# Mutations in a minibinder against a Bacteroidales radical SAM protein

The starting design is a 70-residue, four-helix minibinder that sets its last three helices against a radical SAM core domain-containing protein from Bacteroidales. All structures and binding effects here are a model's predictions, plausible but unmeasured.

Target sequence: MITRCYLEITNVCNLSCVFCPKTERAKHTLTLDEFDALTSRLEGKVKFLYFHLMGEPFLHPLLPQFVLMARHKGFVPIITTNGTLLSRRADLLDALPHKIQISLHSHEGNAKENLAGYVDEVMAFSLEAARRGCVVVLRLWNEGGHNRQNDDILNLLALHVPRPWTERHDGWRLADNLYIENDNMFEWPDLQHATYDEQEVFCYALRNQIGVLVDGTVVPCCLDHNGDIALGNLFRHSLVDILASPRARALYDGFTSHTAVESLCQRCGYSAVSKRFRK

Starting binder: MTREEFIEKLKELVEKSHLDSHQYEFALEMLGDDDFYDLMIKQYGQDDEEEIIQKALKQVLDNALFYTSF

The predicted pose of the binder on its target:
Amino acid sequence: MITRCYLEITNVCNLSCVFCPKTERAKHTLTLDEFDALTSRLEGKVKFLYFHLMGEPFLHPLLPQFVLMARHKGFVPIITTNGTLLSRRADLLDALPHKIQISLHSHEGNAKENLAGYVDEVMAFSLEAARRGCVVVLRLWNEGGHNRQNDDILNLLALHVPRPWTERHDGWRLADNLYIENDNMFEWPDLQHATYDEQEVFCYALRNQIGVLVDGTVVPCCLDHNGDIALGNLFRHSLVDILASPRARALYDGFTSHTAVESLCQRCGYSAVSKRFRK
Amino acid sequence: MTREEFIEKLKELVEKSHLDSHQYEFALEMLGDDDFYDLMIKQYGQDDEEEIIQKALKQVLDNALFYTSF
């Protein structure tokens, strides 16, 4: 059962983070009519709707309207953001998604200055969003990468919500609806990378998740940033027909047998089985 | 322990792990996977029963955080 869809509402970003892959896809930002059309074809078929794959959702001028429309259609909307536009999007506080994930590692990944000012703005938004019932996750997904500021970030966060914090798996709960999550820097899969030697691989692609690029291209997961595994176009065909295609079925059935049949997946470092402990 | 005892124990531990509702739903999907028990026993079956449980819990939590947070 597909429960998650990554719907790329824009592929435009205001940052050029060193850890973010580049795409050669034409830049586009969904119109209201396009978002309505795509979400009508997803309605009743997926539960969680992420408003990104590439790009920065907070750049979308209609972001609050998209959140409200998604909720009206029965979706649970989730937004991931670099956190640099929060002070300019106070309008979102009246149309909050279920969950906002803020990539704090974007600050160091872009060599930005004024860390304390950035954290102050993030925390002003995050505390108010959390108080209003939005789950807020502050992400530090840069262990083994650009992580020199992480201790300084944690100390700045503690000025806003004093320690101790409740320890979690790979992070903390600071308050109701407010979390910090740590993880390693990850390498995006790319057709130009070497294949991995793992003999057994499994992935939830097409089992519980899909992606929809800003041009309507359906991809199997959130990591196919170039559309290398283009399964169909949701502007033109139903999700049921796209998932029934020979290519989609082959990928699904391959993972049932613990095999990555697509070249991109053979170059992906993420698997639920072959990576029993992600470092 | 039995497959059913293993899955029930993991559900109890997942409930105590402070996951949000989205992450919790992913964890439950993973525990409901037909192959999950057999894969955990294949991977960790040489360990003590408690060690198998803790390693399986870590696998579930790592995946729940990763696949819901991107």

The binder's second helix lies along target Arg4, Lys47 and Phe48, and its third reaches target Glu200 and His258. The fourth leads to binder Phe70, which sits among target Tyr6, Trp141 and Leu223.

## Gln23His/Glu25Val

In helix 2, Gln23 hydrogen-bonds to target Arg168 and Glu181, while Glu25 pairs with target Lys47 and rests against Phe48. The mutant ranks worse than the start. The model cannot place it reliably, perhaps because valine cannot form the salt bridge and histidine poorly mimics the amide.

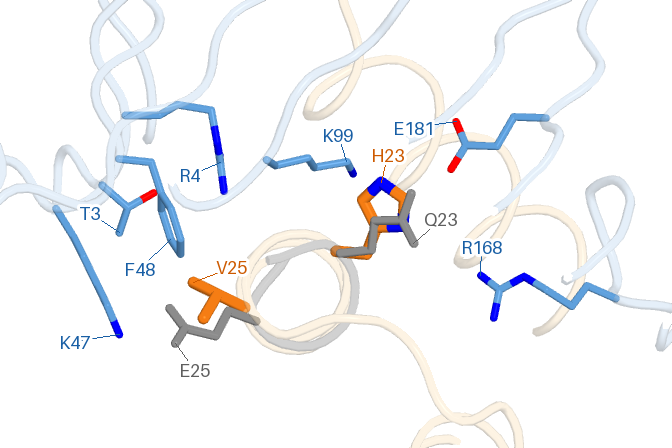
Gln23His/Glu25Val near target Lys47, Arg168 and Glu181, with old side chains gray, new ones orange and target residues blue. Dashes in these pictures mark polar contacts in a single prediction; the text goes by what most predictions agree on, which may be fewer bonds.

## Asn63His

Asn63, in helix 4, lies against target Ala272. Histidine leaves the ranking essentially unchanged. Its ring only grazes target Tyr204, apparently trading one minor contact for another.

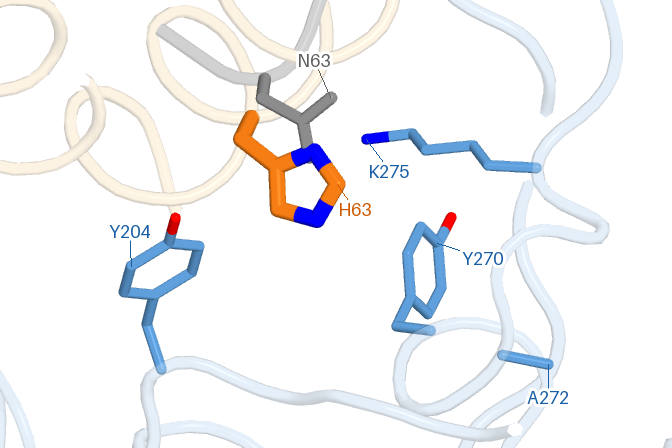
Asn63His with target Tyr204 and Ala272.

## Phe6His/Gln59Phe

Phe6 in helix 1 has no consistent target partner, and Gln59 in helix 4 meets target Arg276. The predicted effect is neutral, so the start remains the incumbent. Phe59 adds contact with target Phe277, without net benefit in this pairing.

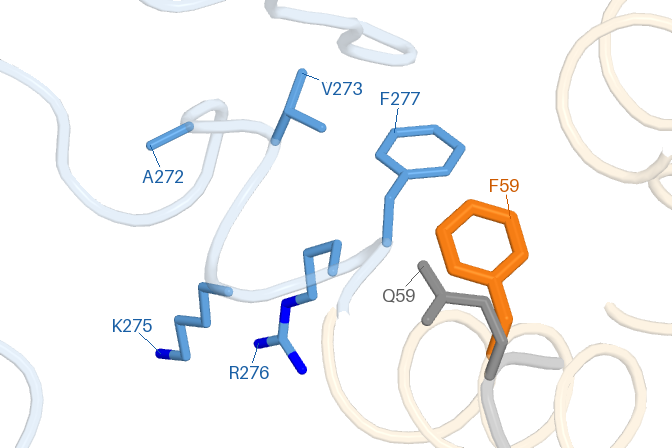
Gln59Phe with target Arg276 and Phe277.

## Leu19Phe/Gln59Phe

Leu19, in the loop before helix 2, brushes target Arg168, while Gln59 leans on target Arg276. Replacing both brings a large predicted gain and a new incumbent. Phe59 joins target Tyr204 and Phe277, whereas Phe19 only skims target Arg168 and His169. Aromatic packing may help, but Gln59Phe gave no gain alongside Phe6His, so neither mutation earns sole credit.

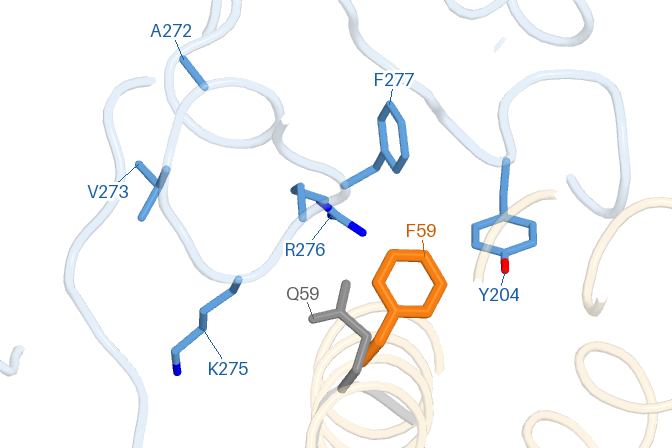
Gln59Phe with target Tyr204, Arg276 and Phe277.

## Asp20Gln/Lys42Thr

Loop residue Asp20 forms a salt bridge with target Lys99, as Lys42 in helix 3 does with target Glu200. The modelled interaction gets far weaker. Both bridges vanish and the binder shifts: Gln20 bonds to the target backbone around His169, and binder His22 leaves target Phe48 and Tyr50. The charge pairs probably help hold the binder in register.

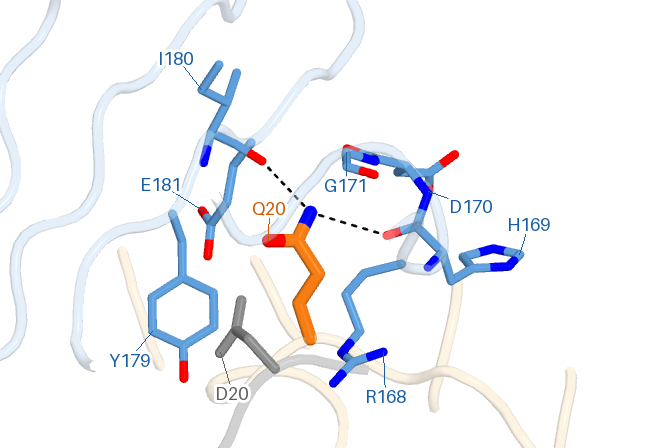
Asp20Gln near target His169, Asp170 and Ile180, with the old binder laid onto the new pose.

## Leu39Tyr

Leu39, in helix 3, touches target Phe202 and His258. The mutant ranks better and is carried forward. Tyrosine keeps those partners, adds target Val201 and hydrogen-bonds to target Arg278, suggesting that a polar-tipped ring fills this site more completely.

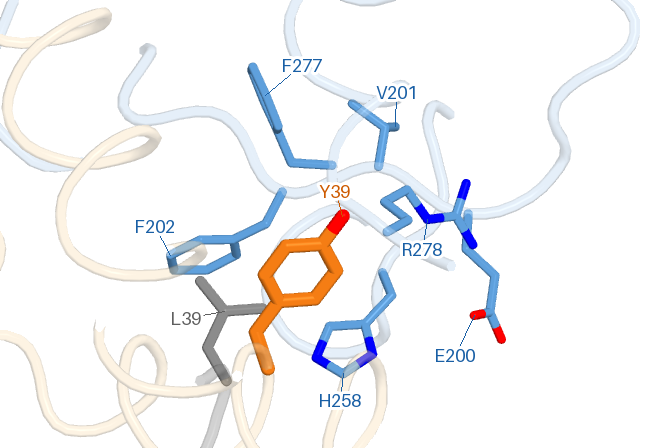
Leu39Tyr with target Val201, Phe202, His258 and Arg278.

## His18Arg/Tyr39Ile

Loop residue His18 contacts target Thr166 and bonds through its backbone to Arg168; Tyr39 spans target Val201, Phe202, His258 and Arg278. The result is a predicted loss. Arg18 bonds instead to the backbone of target Glu167, and Ile39 gives up target Val201 and Arg278 while gaining Phe277. Either change could be responsible.

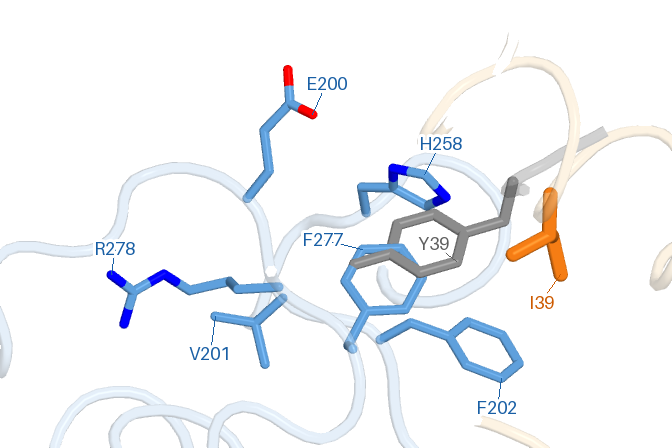
Tyr39Ile with target Phe202, His258 and Phe277.

## Ser17Phe/Tyr39Arg

Ser17, ending helix 1, lightly touches target Arg168 and His169, while Tyr39 occupies its site beside target Phe202. This mutant ranks far worse. Phe17 presses closer to the same neighbours, but Arg39 retains only target Phe202. A cation may be unwelcome near target Arg278, and Phe17 may displace binder Phe19, which loses target His169.

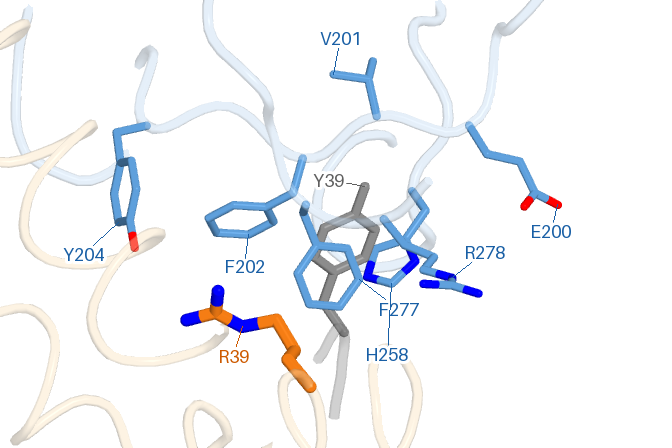
Tyr39Arg with target Phe202, His258 and Arg278.

## Lys58Asn/Leu65Lys

In helix 4, Lys58 touches target Phe277, and Leu65 meets target Trp141, His169 and Glu181. The mutant ranks level with the incumbent, which stays. Asn58 keeps its contact, and Lys65 forms salt bridges with target Asp170 and Asp183. The cost of stripping water from these charges may offset their attraction.

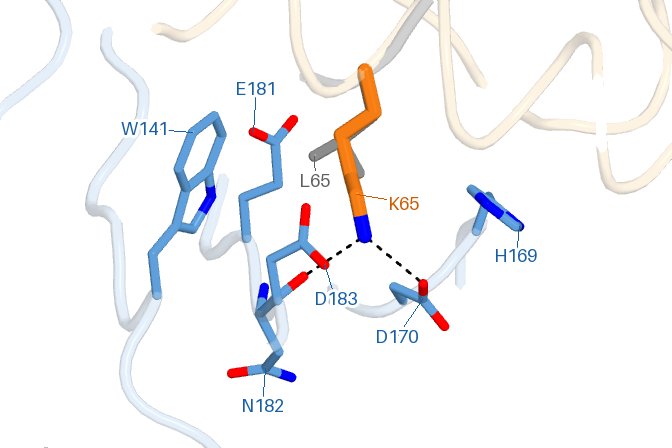
Leu65Lys with target Asp170, Glu181 and Asp183.

## Phe36Val

Phe36, in helix 3, makes only glancing contact with target Phe202 and Tyr204. With valine, the design is less likely to bind, by the model. Val36 still meets target Phe202, but binder His18, His22 and Glu29 lose hydrogen bonds to the target. The larger ring may therefore help seat the binder.

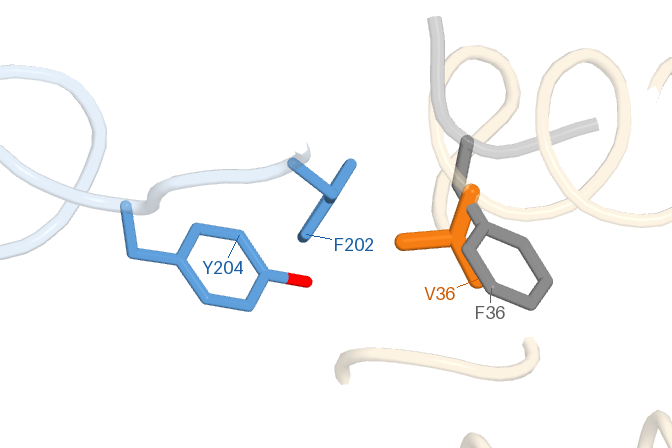
Phe36Val with target Phe202 and Tyr204.

## Met30Ser/Leu65Gln

Met30, in helix 2, lies against target Tyr204 and bonds to it through the backbone; Leu65 sits by target Trp141, His169 and Glu181. The predicted effect is positive, and both mutations are kept. Ser30 hydrogen-bonds to target Tyr204, and Gln65 to target Asp183 and the Asn182 backbone. Better polar matching at either site could explain the gain.

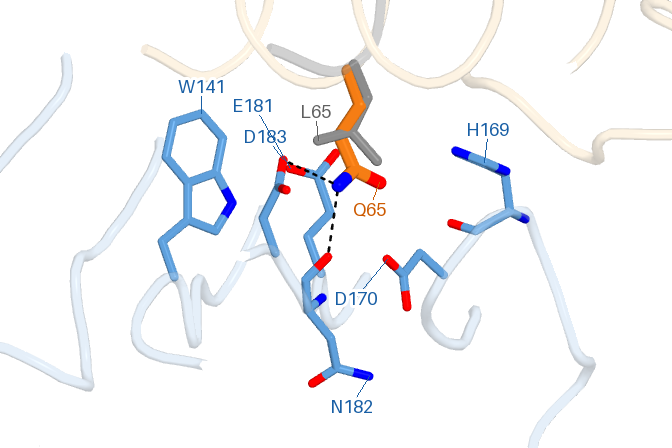
Leu65Gln with target Asn182 and Asp183.

## Gln65Val

Valine replaces the amide that bonds to target Asn182 and Asp183. The ranking hardly moves, and Gln65 stays. Val65 makes only faint contacts, so those bonds appear dispensable. This hints that Ser30 mattered more in the preceding gain.

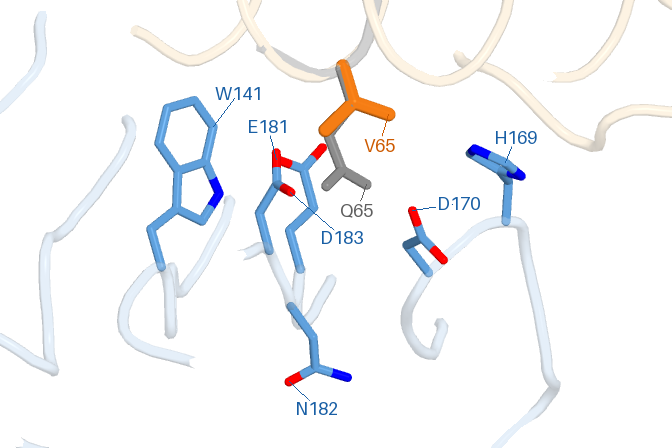
Gln65Val with target Trp141, His169, Glu181 and Asp183.

## Lys58Asn

In the present incumbent, Lys58 has no lasting contact with the target. Asparagine brings neither predicted gain nor loss and is not adopted. It also finds no partner, consistent with a peripheral position.

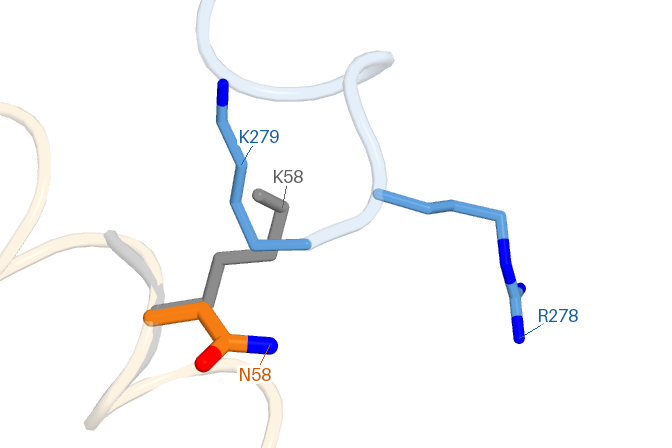
Lys58Asn with target Arg278 and Lys279.

## Phe19Glu/Lys42Leu

Phe19 rests on target His169, and Lys42 pairs with target Glu200. The predicted loss is large. No dependable binding arrangement emerges, so the cause is uncertain, but the mutant both removes a charge partner and introduces an acid near target Asp170.

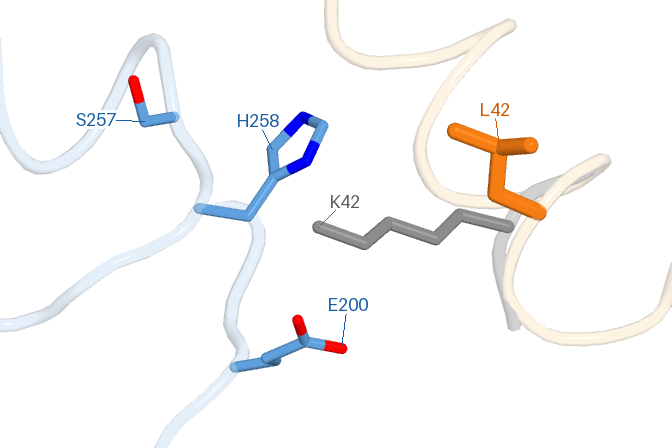
Lys42Leu near target Glu200 and His258, with the mutant laid onto the earlier design's pose.

## Phe36Val/Phe70Asn

Phe36 now sits against target Phe202, and terminal Phe70 nestles among target Tyr6, His52, Trp188, Cys222 and Leu223. The modelled interaction gets weaker. Val36 touches target Phe202 and Tyr204, while Asn70 reaches only target Trp141 and Cys222. Emptying the pocket may hurt, but Phe36Val already ranked worse alone.

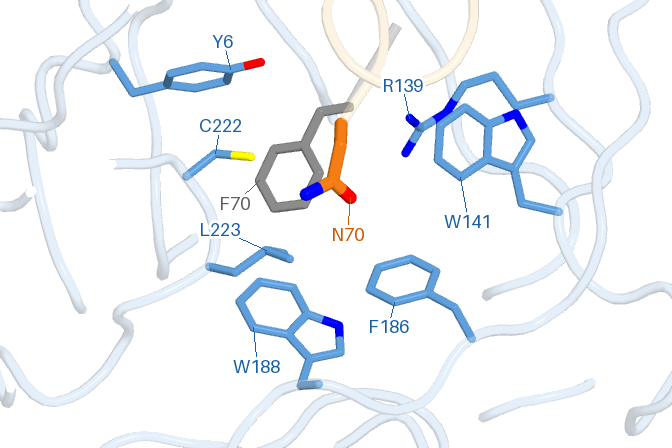
Phe70Asn with target Tyr6, Trp141, Cys222 and Leu223.

## Ser69Arg

Ser69, ending helix 4, fits against target Gln101 and Trp141 and hydrogen-bonds to Glu181. The arginine mutant ranks worse. It gains a salt bridge with target Glu181 but approaches target Lys99 and Arg168, whose repulsion probably outweighs that pairing.

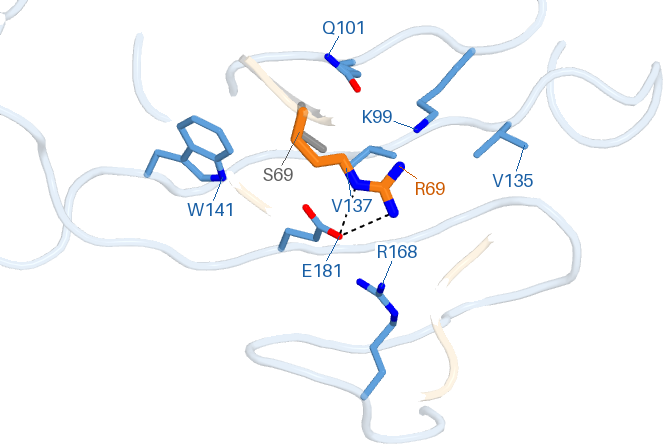
Ser69Arg with target Lys99, Arg168 and Glu181.

## Leu19Phe/Met30Ser/Leu39Tyr/Gln59Phe/Leu65Gln

The best design carries these five mutations, ranks far better than the start and has a confidently predicted interface.

Final binder: MTREEFIEKLKELVEKSHFDSHQYEFALESLGDDDFYDYMIKQYGQDDEEEIIQKALKFVLDNAQFYTSF

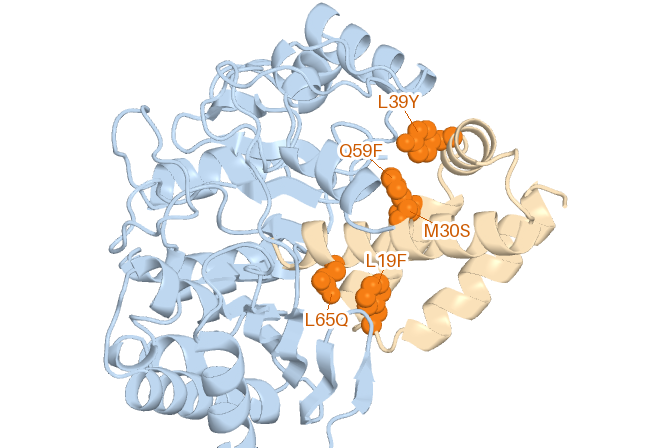
The final complex, with the target pale blue, the binder pale orange and side chains that differ from the start as orange spheres.

The predictions favor aromatic binder residues around target Phe202 and Tyr204: tyrosine at 39, phenylalanine at 36, and phenylalanine at 59, whose gain comes jointly with Phe19 beside target His169. They also favor keeping binder Asp20, Glu25 and Lys42 opposite target Lys99, Lys47 and Glu200, hydrogen-bonding side chains at binder positions 23 and 30, and Phe70 in its pocket, although that evidence comes from paired mutations.

Binder positions 58, 63 and 65 tolerate the residues tried, and extra polar contacts there need not improve the ranking. The model argues against shrinking Phe36, removing the charge pairs, or placing arginine near the target's own cations, as at binder position 69 and possibly 39.